The target is a bacterial DUF4262 domain-containing protein. Its binding site spans helices, strands and loops, and mixes aromatic and aliphatic side chains with polar and charged ones.

Target sequence: MKIPSSMQAELAEWNNGNGITLDSWVGCEGNFRLAVGYASIFWPEFVEFEDYIFVHGFSVDSVRGFEAQSGSTPKLIEWVINHLHLSDIQHYGCDDISKDKIILLGNTLKEIYEAKLKFTFPTKPCRVEFHQPDDDEDLMQYQISFWQTKHDEYSNSR

Starting minibinder, 75 residues: MTPEEFEKLEELINNVGISYGLSGKEELYDEYEEKAREIIEKQNLTEEEKDYLMRLFSATAKFSYENYKRFEEER

Backbone model:
């Protein structure tokens, strides 16, 4: 894992300038109960609901509301229900959010989602997408989501 | 506002943005933006909290609409 540039100076100063690894650093600076919380984010539970695969804890009411909209498809519904804004891993007021950390975490989550979905649903292929906006104004626009590739077959965009 | 209450408000605002995107109608953006703003302005929030929620709406609305258009183009 490549250290984000925004963290390199901090980590390099440890051990009288000899540096520290991320796992050793979190062992020194971390909070054990937060490690449990981060485990739930970085190894999430995915569930089947009807013909959908969703992140656990999804809102059935939201699914029904989106299904009622005339432009909806199963692909779009999975995609909108499953999305996560990377900056939202920490609530607002967290002043150490940065683009390089968001990109690292987003790419890491994409790999994790791909592996966990394949492990959990080996016969139901999914596509995972980490969206990086062309417009860098707002870090809120960095988002991850996923959907089943079988829904690509049922799309009728014409 | 408690953290739990703020999370529910985030979900509500996020869903307004998603609903705009799923409409497939770019011209409705201002209508959905106004709806989001009305919900936010009724809450007892700081200006920073209101700005955050409006940025959440905008990011979600843009992303949802872009994907709606992209999926149309893939057909």
């Amino acid at each position: 894992m490549k250290i984000p540039s925004s963290m390199q100076a901090e980590l390099a100063e440890w051990n009288n300038g000899n540096g520290i690894t991320l796992d050793s650093w979190v062992g020194c600076e971390g909070n054990f109960r937060l490690a449990v919380g981060y485990a739930s984010i970085f190894w999430p539970e995915f569930v089947e609901f009807e013909d959908y695969i969703f992140v656990h804890g999804f809102s059935v009411d939201s699914v029904r509301g989106f299904e009622a909209q005339s432009g909806s498809t199963p692909k779009l519904i999975e995609w909108v229900i499953n999305h996560l804004h990377l900056s939202d891993i920490q609530h607002y007021g967290c002043d150490d959010i940065s683009k390089d950390k968001i990109i690292l975490l987003g790419n890491t989550l994409k790999e994790i989602y791909e592996a966990k979905l394949k492990f959990t649903f080996p016969t139901k292929p999914c596509r995972v997408e980490f969206h990086q906006p062309d417009d860098d104004e707002d870090l809120m626009q960095y988002q991850i989501s996923f959907w089943q590739t079988k829904h690509d077959e049922y799309s009728n965009s014409r | 506002m408690t953290p739990e209450e703020f999370e529910k408000l985030e979900e509500l605002i996020n869903n307004v943005g998603i609903s705009y995107g799923l409409s497939g109608k770019e011209e409705l953006y201002d209508e959905y933006e106004e709806k989001a703003r009305e919900i936010i302005e009724k809450q007892n929030l700081t200006e920073e909290e209101k700005d955050y929620l409006m940025r959440l709406f905008s990011a979600t609305a843009k992303f949802s609409y872009e994907n709606y258009k992209r999926f149309e183009e893939e057909r």

The binder's first helix lies against target F66, Q69 and V80, while its third runs from target Y92 past M140 to W79 and K75. Every structure and outcome here is a computed view of the interface, with no laboratory measurement behind it. Each variant makes replacements in the best binder so far, the incumbent, and is compared with it.

Is a variant with L to Y at position 22 and R to T at position 75 predicted to be better, worse or tied? Worse, so the start stays. Binder L22 rests against target F66, Q69 and L76, and binder R75 against target S155. The variant cannot be placed reliably on the target, so its contacts offer no explanation, though tyrosine may be too bulky for the leucine's niche.

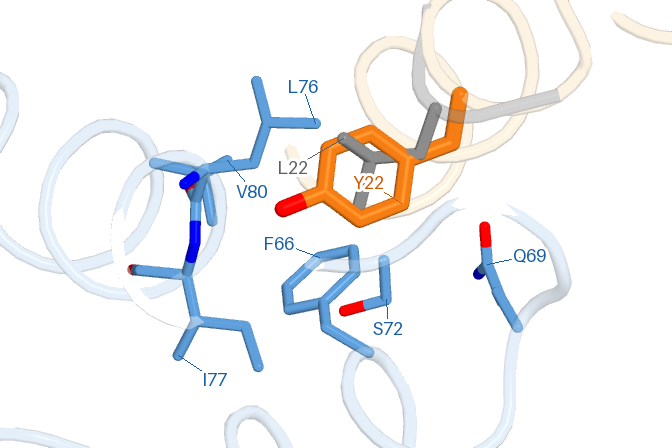
L to Y at position 22 near target F66, Q69 and L76, with the old side chain gray, the new one orange and target residues blue. Throughout, dashed lines are the polar contacts of just the one model drawn; the text counts only contacts that most of the models share.

Does predicted binding survive E to K at position 10 and Y to F at position 68? Yes, and it improves, so both carry forward. Binder E10 puts a negative charge beside target D88, whereas lysine forms a salt bridge with it. Binder F68 settles against target G71 and L76, which the tyrosine only grazes. Turning repulsion into attraction is a plausible cause, although neither replacement is tested alone.

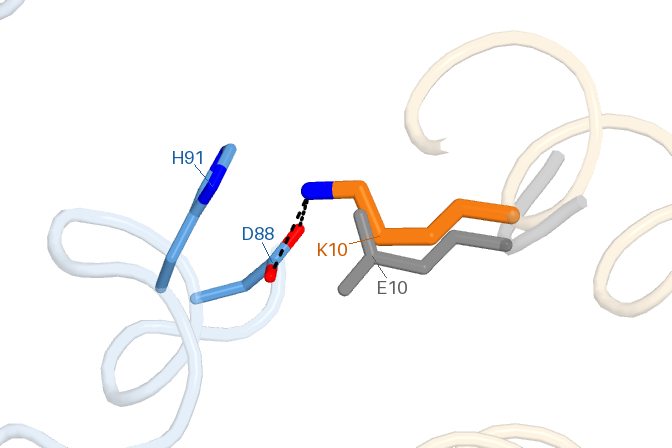
E to K at position 10, with target D88 and H91.

True or false: E to K at position 7 with F to W at position 68 weakens predicted binding? False; it hardly shifts, and the incumbent stays. The lysine gives up a hydrogen bond to target H91, and the tryptophan keeps target L76 but leaves G71. Binder R55 also loses its salt bridge to target D138, suggesting that some contacts can go at little cost.

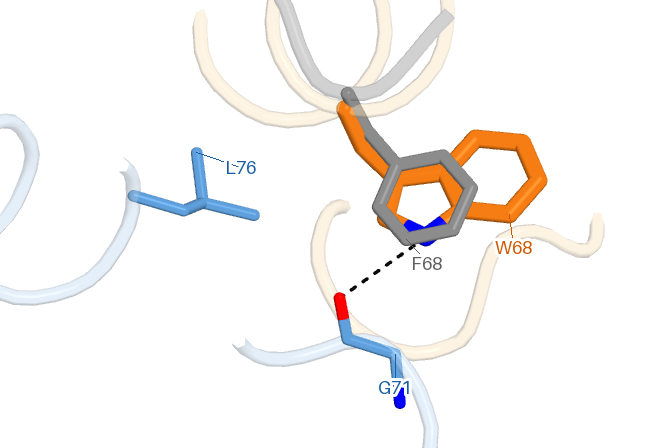
F to W at position 68, with target G71 and L76.

If only predicted improvements earn a place, does K to S at position 10 with R to W at position 70 qualify? It does not; modelled binding falls sharply. Serine cannot keep the salt bridge to target D88, and tryptophan trades the one to target E129 for a glancing touch on target K75. The bridge from binder R55 goes too, and the combined loss of charge pairing probably explains the drop.

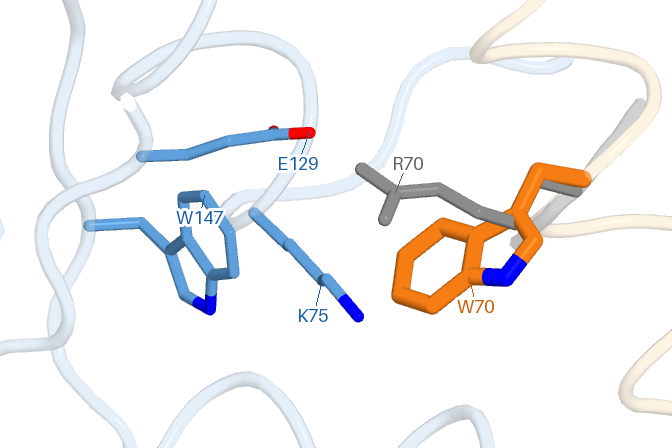
R to W at position 70, with target K75, E129 and W147.

Better, worse or tied: where does the prediction put A to H at position 59 with E to N at position 74? Worse. Binder A59 sits against target M140 and Q141, with a backbone hydrogen bond to Q143. Histidine loses that bond while making others to target D138 and Q141. The asparagine forfeits a salt bridge to target K75. New hydrogen bonds apparently do not repay what is lost.

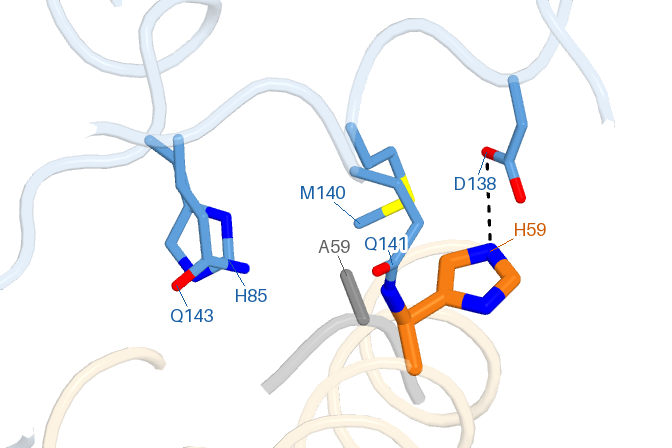
A to H at position 59, with target D138, M140, Q141 and Q143.

Does binding come through E to F at position 49 and K to N at position 62 intact? No, it is predicted to weaken greatly. Phenylalanine still lies against target Y92 but cannot hydrogen-bond to it as glutamate does, while binder position 62 only brushes target Q141 either way. Binder F6, E48 and R55 also lose contacts, so the damage may reflect a wider disturbance at this end of the interface.

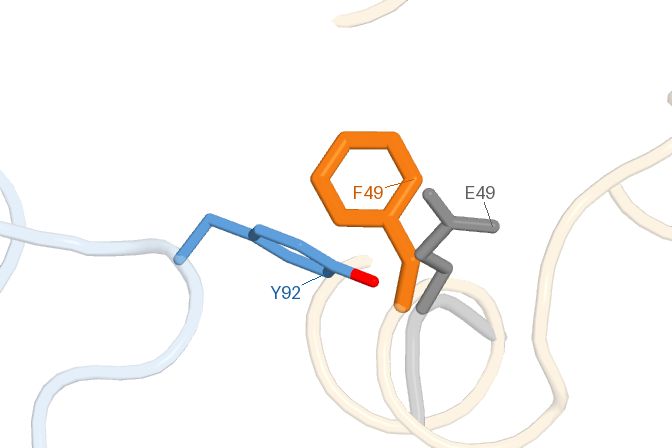
E to F at position 49, with target Y92.

Is it true that E to D at position 11 with R to A at position 75 makes a weaker binder? No; predicted binding is about level, and the incumbent remains. The shorter aspartate drops hydrogen bonds to target S59 and S62, and alanine leaves target S155. Either these contacts matter little, or gains elsewhere, including a hydrogen bond from binder N14 to target H83, offset them.

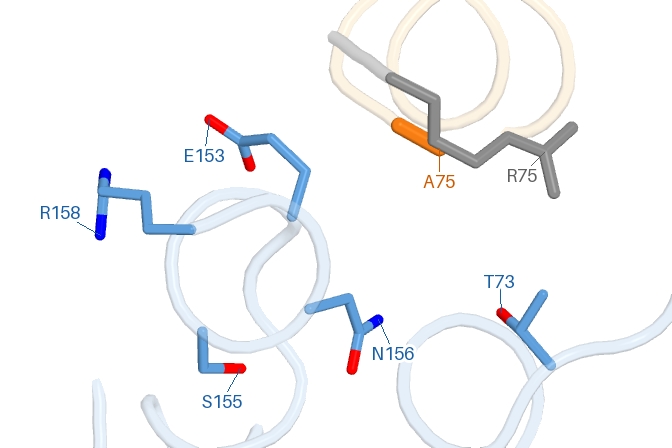
R to A at position 75, with target E153, S155 and N156.

On a budget that covers only stronger binders, is there room for L to G at position 56 with S to R at position 64? No; expected binding drops steeply. Glycine removes the side chain that covers target H85, and it generally makes helices less stable. Arginine reaches beyond target W79 to V80 and H83, hydrogen-bonding to the latter, but may bring charge and bulk into a poorly suited spot. Either could be responsible.

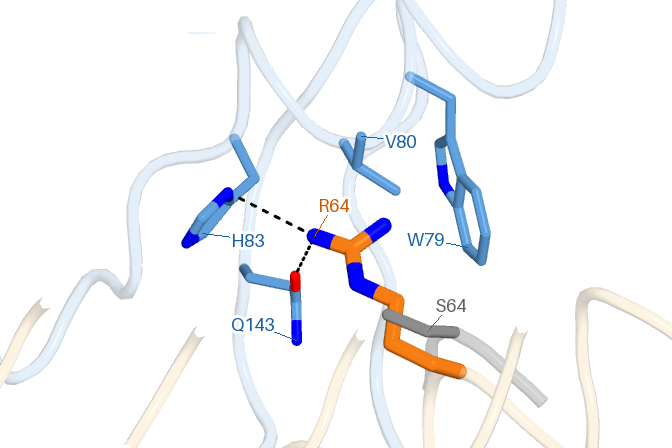
S to R at position 64, with target W79, V80 and H83.

Which tag fits R to F at position 55 with F to Y at position 63: better, worse or tie? Worse, by prediction. Tyrosine keeps the ring's contacts with target W79, H131 and Q143 and adds a hydrogen bond to E129. Binder F55 loses the salt bridge to target D138 and most contact with M140. Since that bridge vanishes harmlessly in an earlier variant, lost packing or the cost of burying a hydroxyl may contribute.

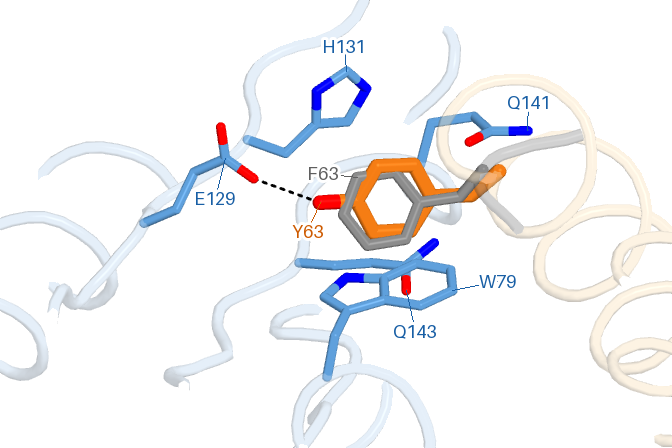
F to Y at position 63, with target W79, E129, H131 and Q143.

Does binding withstand Y to V at position 52? No, the computed loss is large. Binder Y52, on the third helix, hydrogen-bonds to target D88 and nestles against Y92 and M140. Valine scarcely reaches target Y92, and binder E49 loses its hold on that residue too. This lone replacement shows that the position matters, probably because tyrosine supplies both a broad ring and a polar tip.

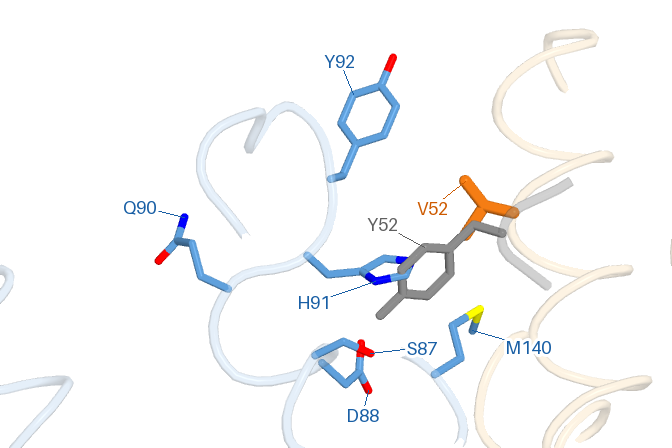
Y to V at position 52, with target D88, Y92 and M140.

True or false: A to H at position 59 with T to P at position 60 lowers predicted affinity? True, and by a lot. Histidine again loses the backbone bond to target Q143, and proline gives up threonine's hydrogen bond to target H85. Proline also tends to distort a helix, which may explain why distant binder residues K10 and S19 lose their bonds to target D88 and Q69.

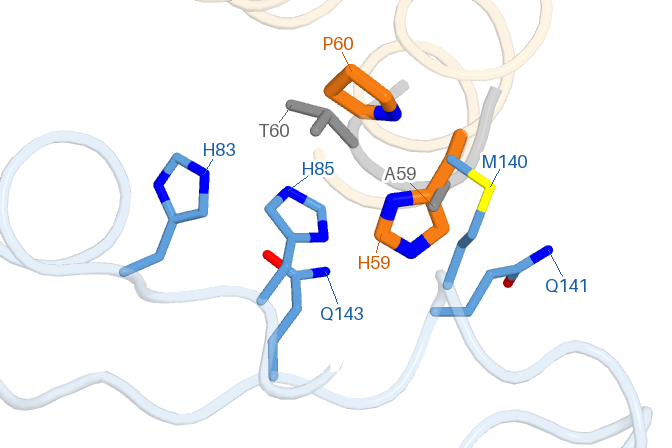
A to H at position 59 and T to P at position 60, with target H85, M140 and Q141.

With only gains accepted, does N to D at position 15 qualify? It does; predicted binding rises, and this becomes the incumbent. Both side chains hydrogen-bond to target S62 and lean on F66 from the first helix. The carboxylate may accept that bond more strongly, and binder E7 now rests on target H91, but such similar contacts leave the cause uncertain.

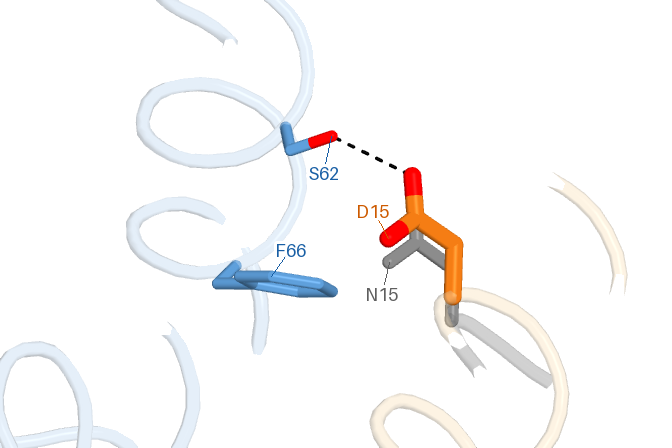
N to D at position 15, with target S62 and F66.

Is A to M at position 59 with R to H at position 75 better, worse or a tie? Far worse, in the prediction. Methionine keeps target Q141 but loses M140 and the backbone bond to Q143, and nearby binder L56 comes away from target H85. Binder position 75 contacts target N156 before and after, so crowding at position 59 is the likelier explanation.

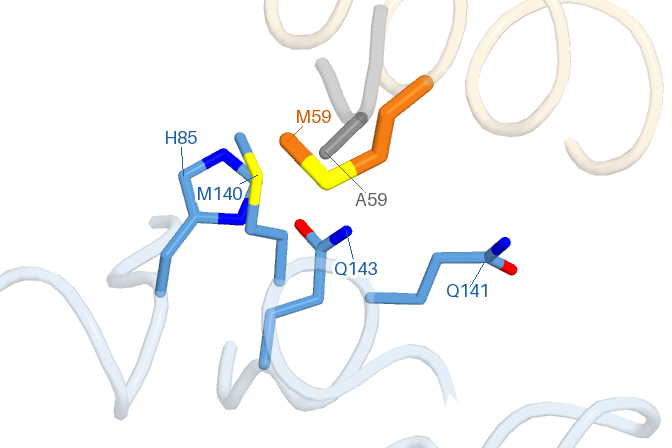
A to M at position 59, with target H85, M140, Q141 and Q143.

Is binding intact after N to I at position 67 and R to L at position 70? No, it is expected to weaken. Isoleucine adds target L76 to an existing contact with W79. Leucine also meets target W79 but surrenders the salt bridge to E129, and binder R55 loses its bridge as well. Extra nonpolar contact seems a poor substitute for the arginine's charge.

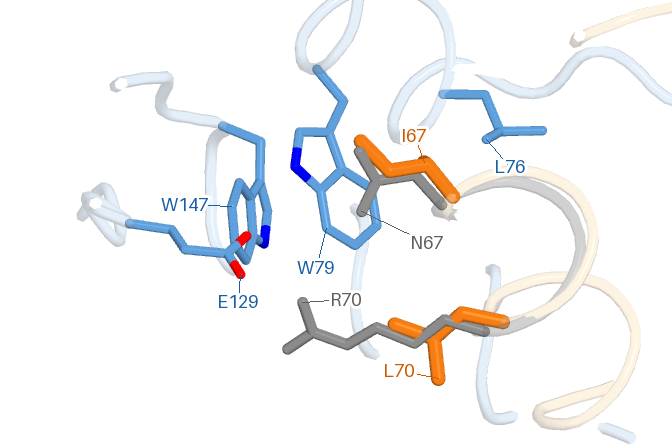
N to I at position 67 and R to L at position 70, with target L76, W79 and E129.

True or false: N to L at position 67 with F to Y at position 68 gives a weaker binder? False; it is predicted to be stronger, and both carry forward. Leucine lies against target L76 and W79, as isoleucine does, but here binder R70 is retained. The restored tyrosine contacts target G71 and lets go of L76. Covering the nonpolar patch may help, though the two effects cannot be separated.

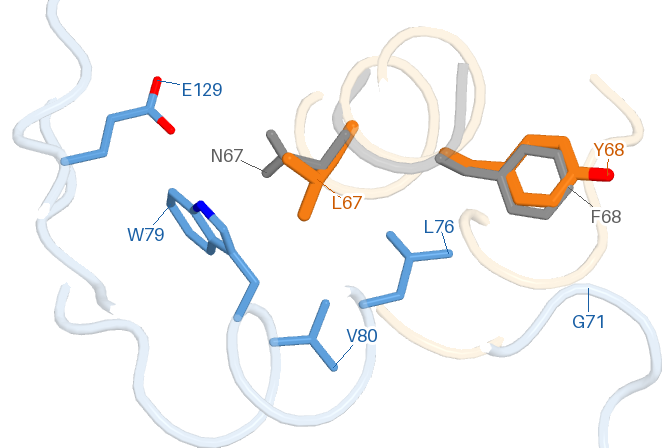
N to L at position 67 and F to Y at position 68, with target G71, L76 and W79.

Does N to T at position 14 with L to G at position 67 make a shortlist limited to improvements? It does; modelled binding goes up, and both join the incumbent. Binder position 14 stays marginal near target H83, and glycine only skims target L76 and W79. However, hydrogen bonds involving backbone appear from binder L22, A59 and F63 to target G71, Q143 and W79, respectively. Perhaps removing bulk lets the helices seat more closely, outweighing the leucine's packing.

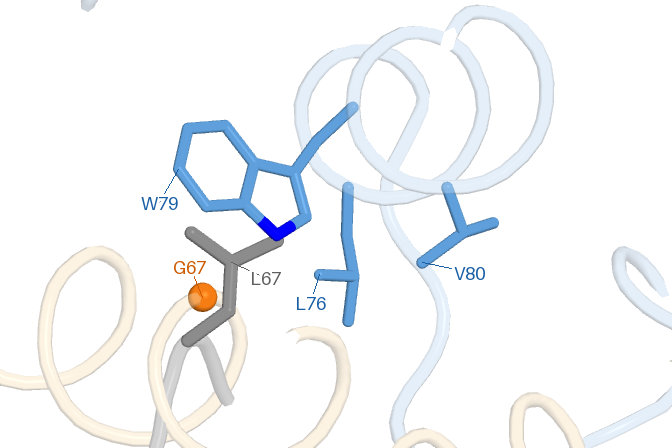
L to G at position 67, with target L76, W79 and V80.

How should E to D at position 48 be tagged: better, worse or tie? A predicted tie, so the incumbent stands. Both acids sit at the fringe, hardly meeting target Y92. The bridge from binder K10 to target D88 and the hydrogen bond from binder E49 to target Y92 disappear, a caution against treating either as indispensable.

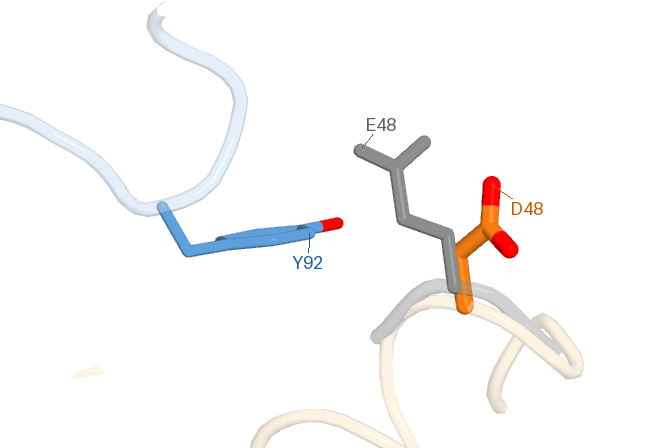
E to D at position 48, with target Y92.

Does binding hold up under R to S at position 55 and A to Q at position 59? No, computed binding weakens. Serine loses the salt bridge to target D138, and glutamine exchanges the backbone bond to target Q143 for bonds to Q141. On the first helix, binder L22 gains contacts while binder S19 loses its bonds to target Q69. A larger residue at position 59 may again be shifting the fit.

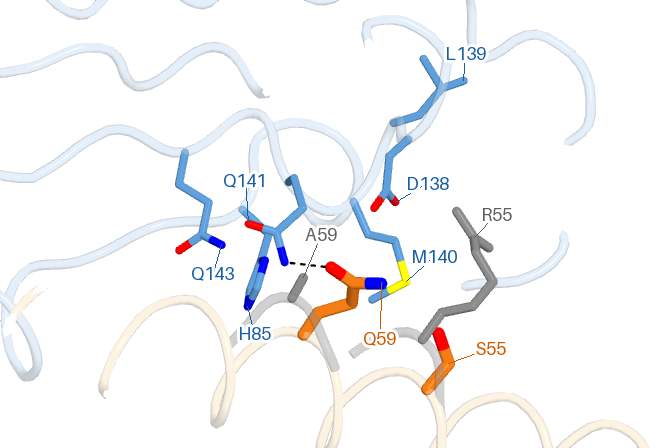
A to Q at position 59 and R to S at position 55, with target D138, M140, Q141 and Q143.

The best design overall is the variant that introduces T14 and G67. It also carries K10 and D15, with position 68 back at its starting tyrosine. Its modelled interface is confident, and it is predicted to bind far better than the start.

Final sequence: MTPEEFEKLKELITDVGISYGLSGKEELYDEYEEKAREIIEKQNLTEEEKDYLMRLFSATAKFSYEGYKRFEEER

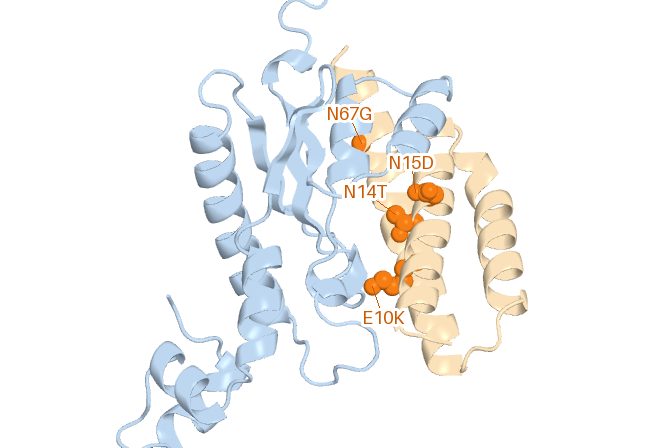
The final complex, with the target pale blue, the binder pale orange and side chains that differ from the start as orange spheres.

On the binder's first helix, the predictions favor lysine at position 10 facing target D88, aspartate at 15 beside target S62, and leucine at 22 against target F66 and L76. On the third, they favor tyrosine at 52 and glutamate at 49 around target Y92, leucine at 56 and threonine at 60 over target H85, and phenylalanine at 63 against target W79. Arginines at 55 and 70 and glutamate at 74 complement target D138, E129 and K75. Of these preferences, only those at 15 and 52 rest on single replacements.

The predictions also favor small residues in places: alanine at binder position 59, serine at 64 and, alongside threonine at 14, glycine at 67. Position 68 accepts several aromatic rings. They disfavor bulk at 59, proline at 60, shrinking the side chains at 52 or 56, and trading paired charges for nonpolar groups, even when the exchange brings a new contact.